Biochemist: The target is a Haloferacaceae protein annotated as containing a tetrapyrrole biosynthesis glutamyl-tRNA reductase dimerisation domain.

Its sequence is: MTDLSPDVHAVLTQLLDEAREHVRAGDSETAYELVETGETVTKNKVPAGELKARLLHGWAELPSLVEHDPAVATEYLQSMQRLLDEQSG

The starting nanobody, numbered sequentially along the chain, is: QVQLQESGGGLVQAGGSLRLSCAASGTISRIRMMGWYRQAPGKEREFVATILSNGKTRYADSVKGRFTISRDNAKNTVYLQMNSLKPEDTAVYYCAVLASVSSSNDDIGLYWGQGTQVTVSS

Structure prediction before any mutation:
């Protein structure tokens, strides 16, 4: 169980959505910036625990996927969104 | 600390235009993302538009072609130009800013405005 604030949940959701859209559009440079921002928000705003560890792992894997396998990167971003949504009170 | 000041809301007839502003003040090192969200009574908050530090923008499908987000980096201000307004655009509009307040990338803050009411009458 994680105590993620609704504001942090909303911002992470938006960052995942934005990253997914730019990966689909072939805009890898923008996707890299969004991944960096998502990692920073996760480090600073997500409480210690399993969610934080899994999100940080995901953000770390994404640059290689964006570069080498954009379709997989899109699916991976969607799986991170599902992980984020599974945290509830 | 960062404070956000929203302005530009009001009452307008369908087909009209409004321009929202959101000025960020305080100690700001770097703005990563600025955006607009809205919430109508009895509904969940929804995304409207974002602008990234590199100038790239994204819009909700419901506002594409009618709304334009822009920013003035010298003033740390984001704007939302809303044209061809419809009654379904009626909502409280919230500005959101993700910004660093020091030179450290780890010192990032999430800031929300208090909201500005937009009412579109038929």
């Amino acid at each position: 169980m994680t105590d993620l604030s609704p504001d942090v949940h909303a911002v992470l959701t938006q960052l995942l959505d934005e990253a997914r859209e730019h990966v689909r559009a072939g805009d890898s440079e923008t996707a890299y910036e969004l991944v960096e921002t998502g990692e920073t928000v996760t480090k600073n705003k997500v409480p210690a625990g399993e969610l934080k560890a899994r999100l940080l792992h995901g953000w770390a894997e994404l640059p290689s996927l964006v570069e080498h396998d954009p379709a997989v990167a899109t699916e991976y971003l969607q799986s991170m969104q599902r992980l984020l949504d599974e945290q509830s009170g | 600390q960062v404070q956000l000041q929203e302005s530009g809301g009001g009452l307008v007839q369908a087909g009209g235009s409004l321009r929202l502003s959101c000025a960020a003040s305080g100690t700001i090192s770097r703005i990563r993302m600025m955006g607009w969200y809205r919430q109508a009574p009895g509904k969940e908050r929804e995304f409207v538009a974002t602008i990234l530090s590199n100038g790239k923008t994204r819009y909700a499908d419901s506002v594409k072609g009618r709304f334009t987000i822009s920013r003035d980096n010298a003033k740390n201000t984001v704007y939302l130009q809303m044209n061809s307004l419809k009654p379904e655009d009626t909502a409280v509009y919230y500005c959101a800013v993700l910004a660093s307040v020091s030179s450290s990338n780890d010192d990032i803050g999430l800031y929300w405005g208090q909201g500005t009411q937009v009412t579109v009458s038929s």

All structures and binding outcomes here are computed predictions rather than measurements.

What does L52N/S53L/D106A do to the nanobody in the first round?

Structural biologist: It is predicted to impair binding severely. In the parent sequence, CDR2's L52 rests against target L34 and S53 grazes target E33, while D106 in CDR3 makes a backbone hydrogen bond with target N44. The variant cannot be placed reliably on the target, so its contacts are unknown. Making a hydrophobic contact polar may be costly, but the replacements can't be separated.

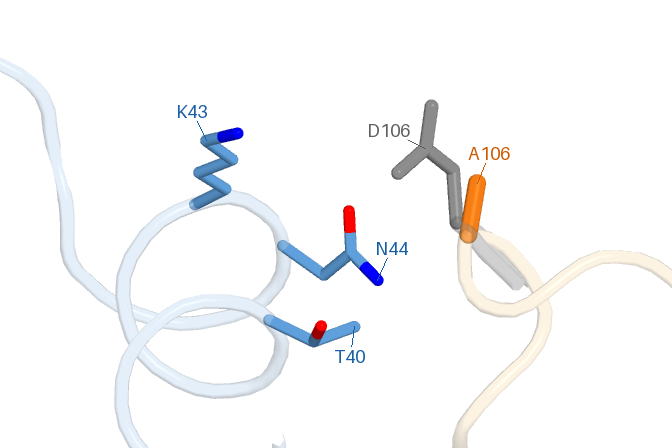
The D106A site is shown with target T40, K43 and N44, with the old side chain gray, the new one orange and target residues blue. Here and below, any dashes link polar atoms that lie close in one sampled model; the description keeps to bonds found in a majority of the models.

Biochemist: What about T50Y alone, in CDR2?

Structural biologist: That is expected to be a much weaker binder. T50 lies against target Q14 and hydrogen bonds to target E18; with tyrosine, no dependable binding arrangement emerges. Both have a hydroxyl, but tyrosine carries it on a large ring that probably doesn't fit.

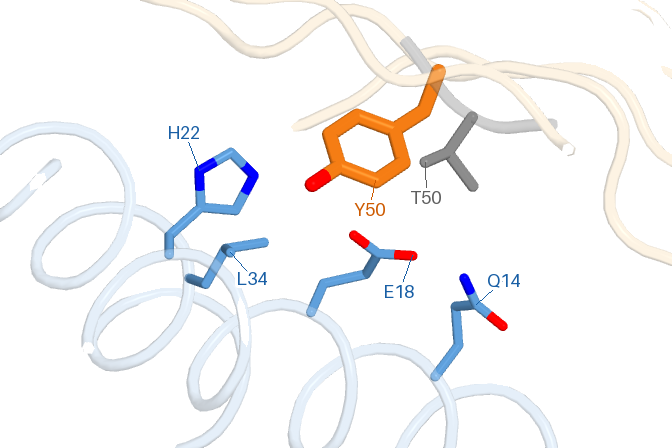
T50Y is shown with target Q14, E18, H22 and L34.

Biochemist: How does K56L/R58G/L110M fare?

Structural biologist: It is expected to hurt badly. CDR2's K56 and R58 form salt bridges with target D27 and E18 respectively, and CDR3's L110 touches target V11. The new complex is too uncertain to read. Removing positive charges that face an acidic surface is a plausible cause, though methionine may contribute.

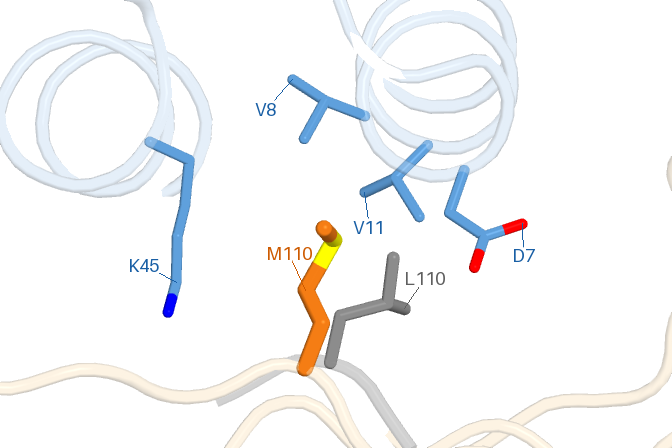
L110M is shown with target D7, V8, V11 and K45.

Biochemist: And N54Q/K56R/N105R?

Structural biologist: Binding is predicted to be greatly impaired. N54 in CDR2 hydrogen bonds to target T30 and contacts target E33, K56 pairs with target D27, and N105 in CDR3 only skims the target. The variant has no trustworthy placement. The CDR2 replacements preserve polarity and charge, so length may matter, but the added CDR3 arginine could also be responsible.

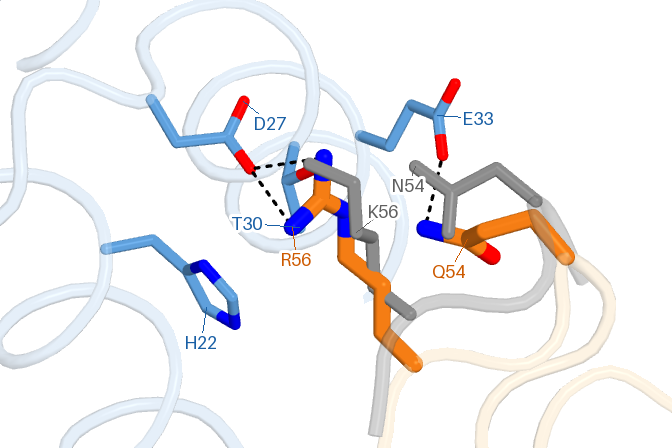
K56R and N54Q are shown with target H22, D27, T30 and E33.

Biochemist: What comes of T50P/L52P/L110V?

Structural biologist: It is expected to be a weaker binder, again without a reliable model of the complex. Proline cannot supply T50's hydroxyl to target E18, and prolines at 50 and 52 could distort the stretch that meets target Q14 and L34. Valine also has less reach toward target V11 than leucine. The starting design remains the parent sequence.

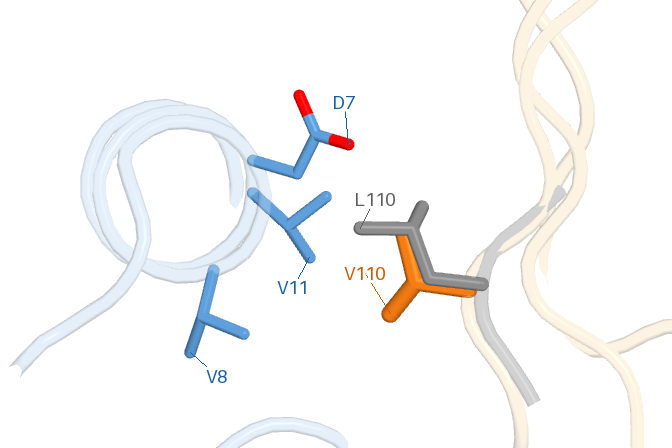
L110V is shown with target D7, V8 and V11.

Biochemist: What about S103P/L110I, both in CDR3?

Structural biologist: This pair is predicted to improve binding, and it becomes the parent sequence. Where leucine touched target V11, isoleucine reaches both V8 and V11, suggesting a better fit to that hydrophobic patch. Position 103 has no lasting contact before or after, though proline may stiffen the loop. Elsewhere, binder R30 gains a salt bridge to target E36, binder R32 meets target T37, and binder W112 hydrogen bonds to target D7. The credit belongs to the pair.

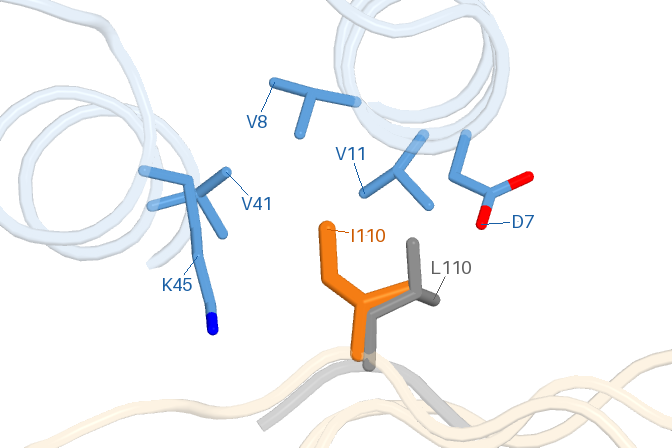
L110I is shown with target D7, V8, V11, V41 and K45.

Biochemist: What does S29Y do in CDR1?

Structural biologist: It is expected to hurt. Neither side chain consistently touches the target, so the effect seems indirect. Binder N105 gains a hydrogen bond to target E36, but the new R30 and R32 contacts disappear, as does binder I108's contact with target N44. The ring may disturb how CDR1 sits.

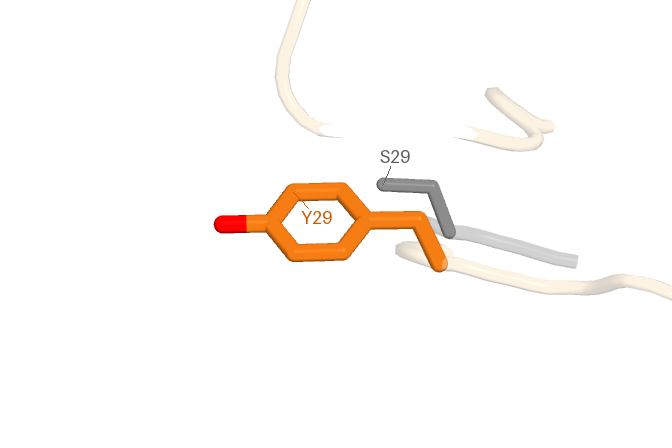
S29Y is shown with no target residue near enough to draw.

Biochemist: And I108P in CDR3?

Structural biologist: Predicted binding is essentially unchanged, so the parent sequence stays. Isoleucine lies across target T40, V41 and N44; proline retains T40 and makes a backbone hydrogen bond with target K45. Binder D107 picks up a salt bridge to that lysine, while binder L98 loses target L15. The gains and losses seem to cancel.

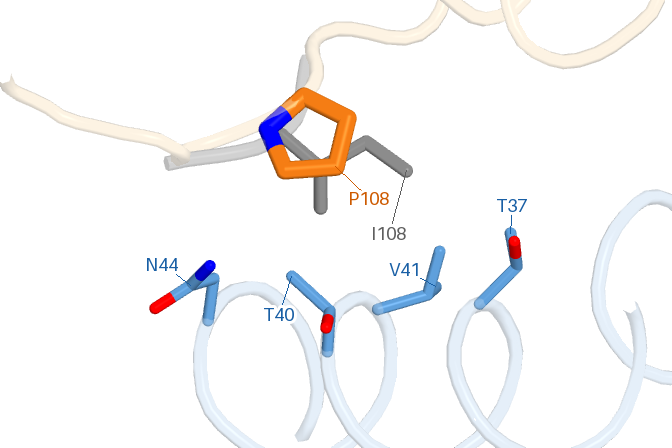
I108P is shown with target T37, T40, V41 and N44.

Biochemist: How about L98I/I110W, also in CDR3?

Structural biologist: The result is expected to be a weaker binder. Isoleucine at 98 keeps target V11 and L15 but lets go of V41. Tryptophan at 110 keeps target V11 and trades V8 for D7 and A10. Binder I108 also loses target V41 and N44, and binder R30 its salt bridge. Both replacements are hydrophobic, so shape is the likelier problem.

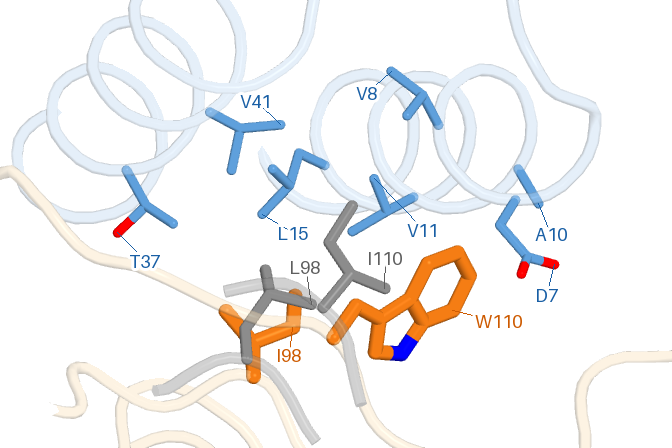
I110W and L98I are shown with target D7, V8, A10, V11, L15, T37 and V41.

Biochemist: What happens with S53G in CDR2?

Structural biologist: It is predicted to improve binding greatly, and it joins the parent sequence. Serine only brushed target E33 and glycine makes no persistent contact, so contacts don't explain the gain. Glycine permits backbone angles that other residues disfavor, which might let binder L52 and N54 settle more comfortably.

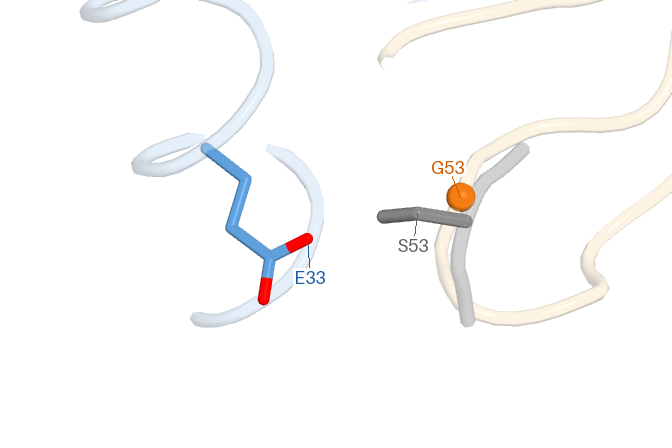
S53G is shown with target E33.

Biochemist: What does the round with T50D/L52W show?

Structural biologist: It is expected to hurt severely, and the nanobody has no dependable placement. Aspartate puts a negative charge where threonine hydrogen bonded to target E18, inviting repulsion. Tryptophan adds considerable bulk where leucine met target L34. Either could be enough.

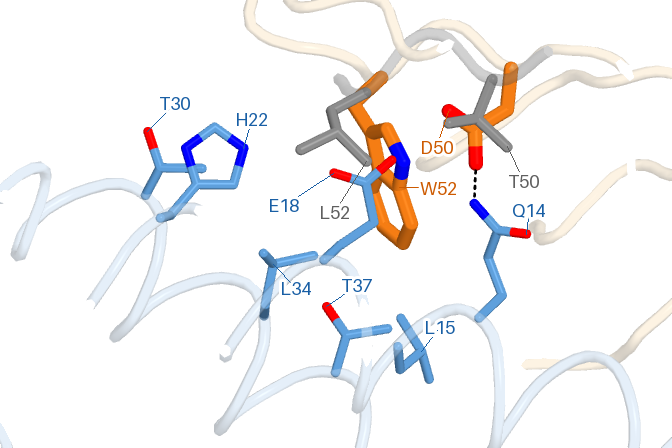
L52W and T50D are shown with target Q14, L15, E18, H22, T30, L34 and T37.

Biochemist: And T50I/R58F/I108L?

Structural biologist: A much weaker binder is expected, with a complex too uncertain to interpret. Binder T50 and R58 both make polar bonds to target E18, which isoleucine and phenylalanine side chains cannot form. That seems more disruptive than changing the branching at 108 beside target T40, V41 and N44, although nothing isolates it.

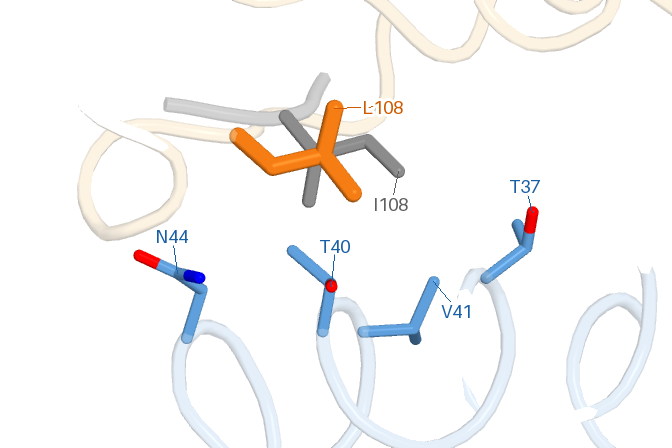
I108L is shown with target T37, T40, V41 and N44.

Biochemist: What is the outcome for R32Q/D106H/I108Q?

Structural biologist: It is predicted to impair binding sharply. CDR1's R32 had a salt bridge to target E36 and a hydrogen bond to T37; glutamine merely grazes T37. H106 keeps the backbone bond with target N44. Q108 gains hydrogen bonds at target T37 and N44 but gives up the hydrophobic contact with V41. Binder R30 and R58 lose their salt bridges too, so the new polar bonds appear to be poor compensation.

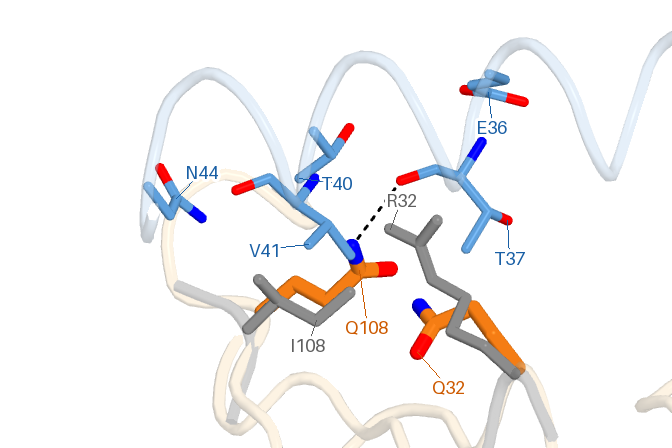
I108Q and R32Q are shown with target E36, T37, T40, V41 and N44.

Biochemist: What about D106Q by itself?

Structural biologist: That is expected to hurt. The backbone hydrogen bond with target N44 survives, but over in CDR2, R58 loses its salt bridge to target E18. Aspartate may help hold CDR3 in shape, though the local contacts offer no explanation.

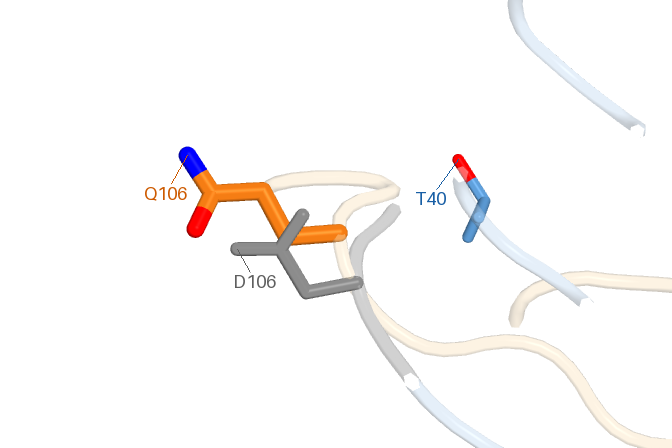
D106Q is shown with target T40.

Biochemist: And L52F by itself?

Structural biologist: It is expected to be a far weaker binder, although phenylalanine still touches target L34. Binder R58 gains a salt bridge to target D17, while binder R32 loses its own to target E36. I infer that the ring shifts the nanobody and that this site needs leucine's shape as well as its hydrophobicity.

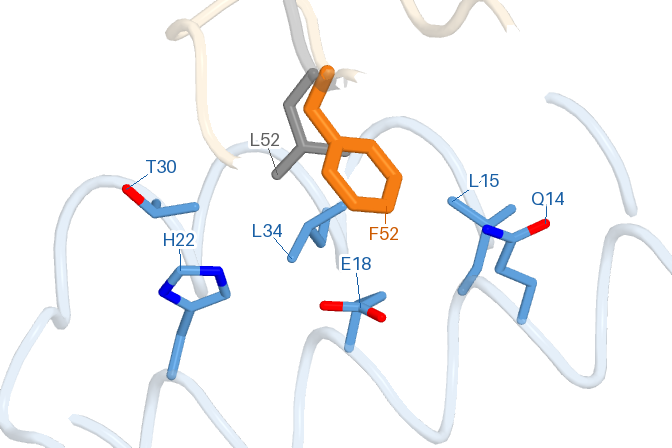
L52F is shown with target Q14, L15, E18, H22, T30 and L34.

Biochemist: What does M34A/S100D/S104D do?

Structural biologist: It is expected to help, and all three enter the parent sequence. Neither position 34 in CDR1 nor 100 and 104 in CDR3 holds a contact with the target, before or after. Binder R30 and R32 even lose their salt bridges to target E36, so those appear dispensable. The contacts don't account for the gain; altered internal packing or loop shape might.

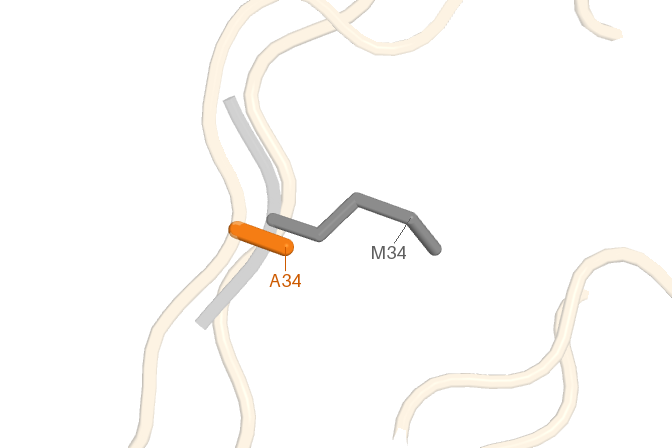
M34A is shown with no target residue near enough to draw.

Biochemist: How does M33N/K56R/D107W compare?

Structural biologist: It is predicted to impair binding heavily. CDR1's M33 sat against target Q14 and L15, whereas asparagine only skims L15, L34 and T37. R56 preserves lysine's contacts with target H22 and D27, and W107 in CDR3 leans on target N44, which aspartate just brushed. Despite added contacts from binder I108 and I110, framework Y37 loses its hydrogen bond to target Q14, and binder T50 loses both Q14 and E18. Removing methionine may loosen this central region, though it isn't tested alone.

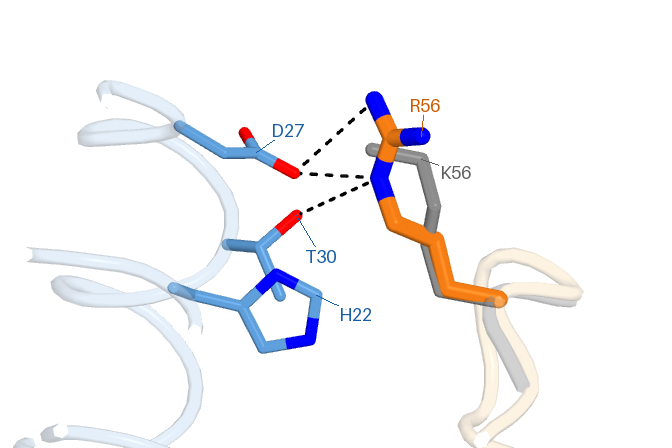
K56R is shown with target H22, D27 and T30.

Biochemist: And R32T/I110L?

Structural biologist: That is expected to hurt considerably. Threonine still touches target T37 but lacks arginine's hydrogen bond to it. Leucine keeps target V8 and V11 and adds D7, while binder K56 loses target H22. The missing hydrogen bond could matter, as could undoing the earlier replacement at 110.

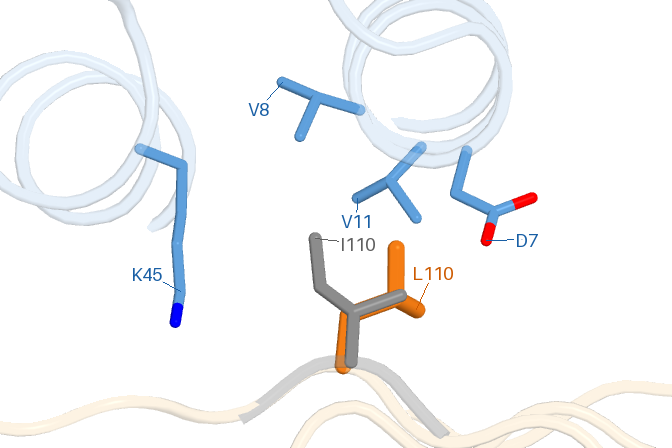
I110L is shown with target D7, V8, V11 and K45.

Biochemist: Which design comes out best overall?

Structural biologist: The one carrying M34A/S53G/S100D/S103P/S104D/L110I, which is expected to be a much stronger binder than the start and has a confidently modelled interface.

Its sequence is: QVQLQESGGGLVQAGGSLRLSCAASGTISRIRMAGWYRQAPGKEREFVATILGNGKTRYADSVKGRFTISRDNAKNTVYLQMNSLKPEDTAVYYCAVLADVSPDNDDIGIYWGQGTQVTVSS

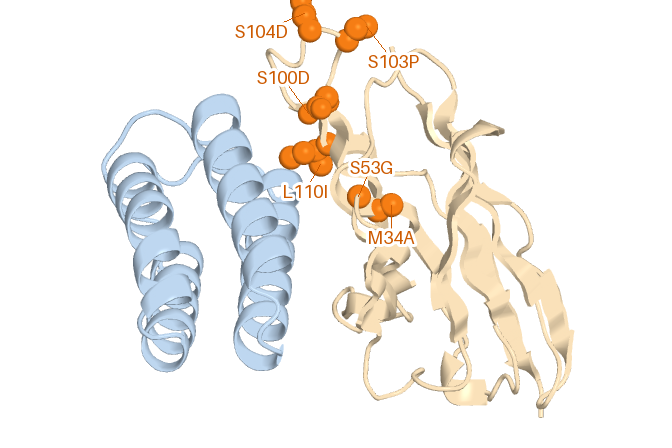
The whole final complex is shown with the target pale blue, the binder pale orange and side chains differing from the start as orange spheres.

Biochemist: So what does this target want from a binder?

Structural biologist: The predictions favor aliphatic side chains on its hydrophobic helical surface: binder I110 on target V8 and V11, L98 on V11, L15 and V41, I108 on T40, V41 and N44, M33 on L15, and L52 on L34. Proline is tolerated at 108.

They also favor well-placed polar partners: binder T50 and R58 for target E18, K56 for D27, N54 for T30, and R32 for T37. Framework Y37 and F47 meet target Q14, and W112 meets target D7. Much of this evidence comes from combined replacements, whereas glycine at binder 53 and aspartate at 106 each have support from a single replacement.

The predictions argue against aromatic bulk at binder 29, 50 or 52, and against combinations that strip the partners of target E18 and D27. Residues with no direct contact deserve attention too, since the largest predicted gain comes from removing a side chain that scarcely reaches the target.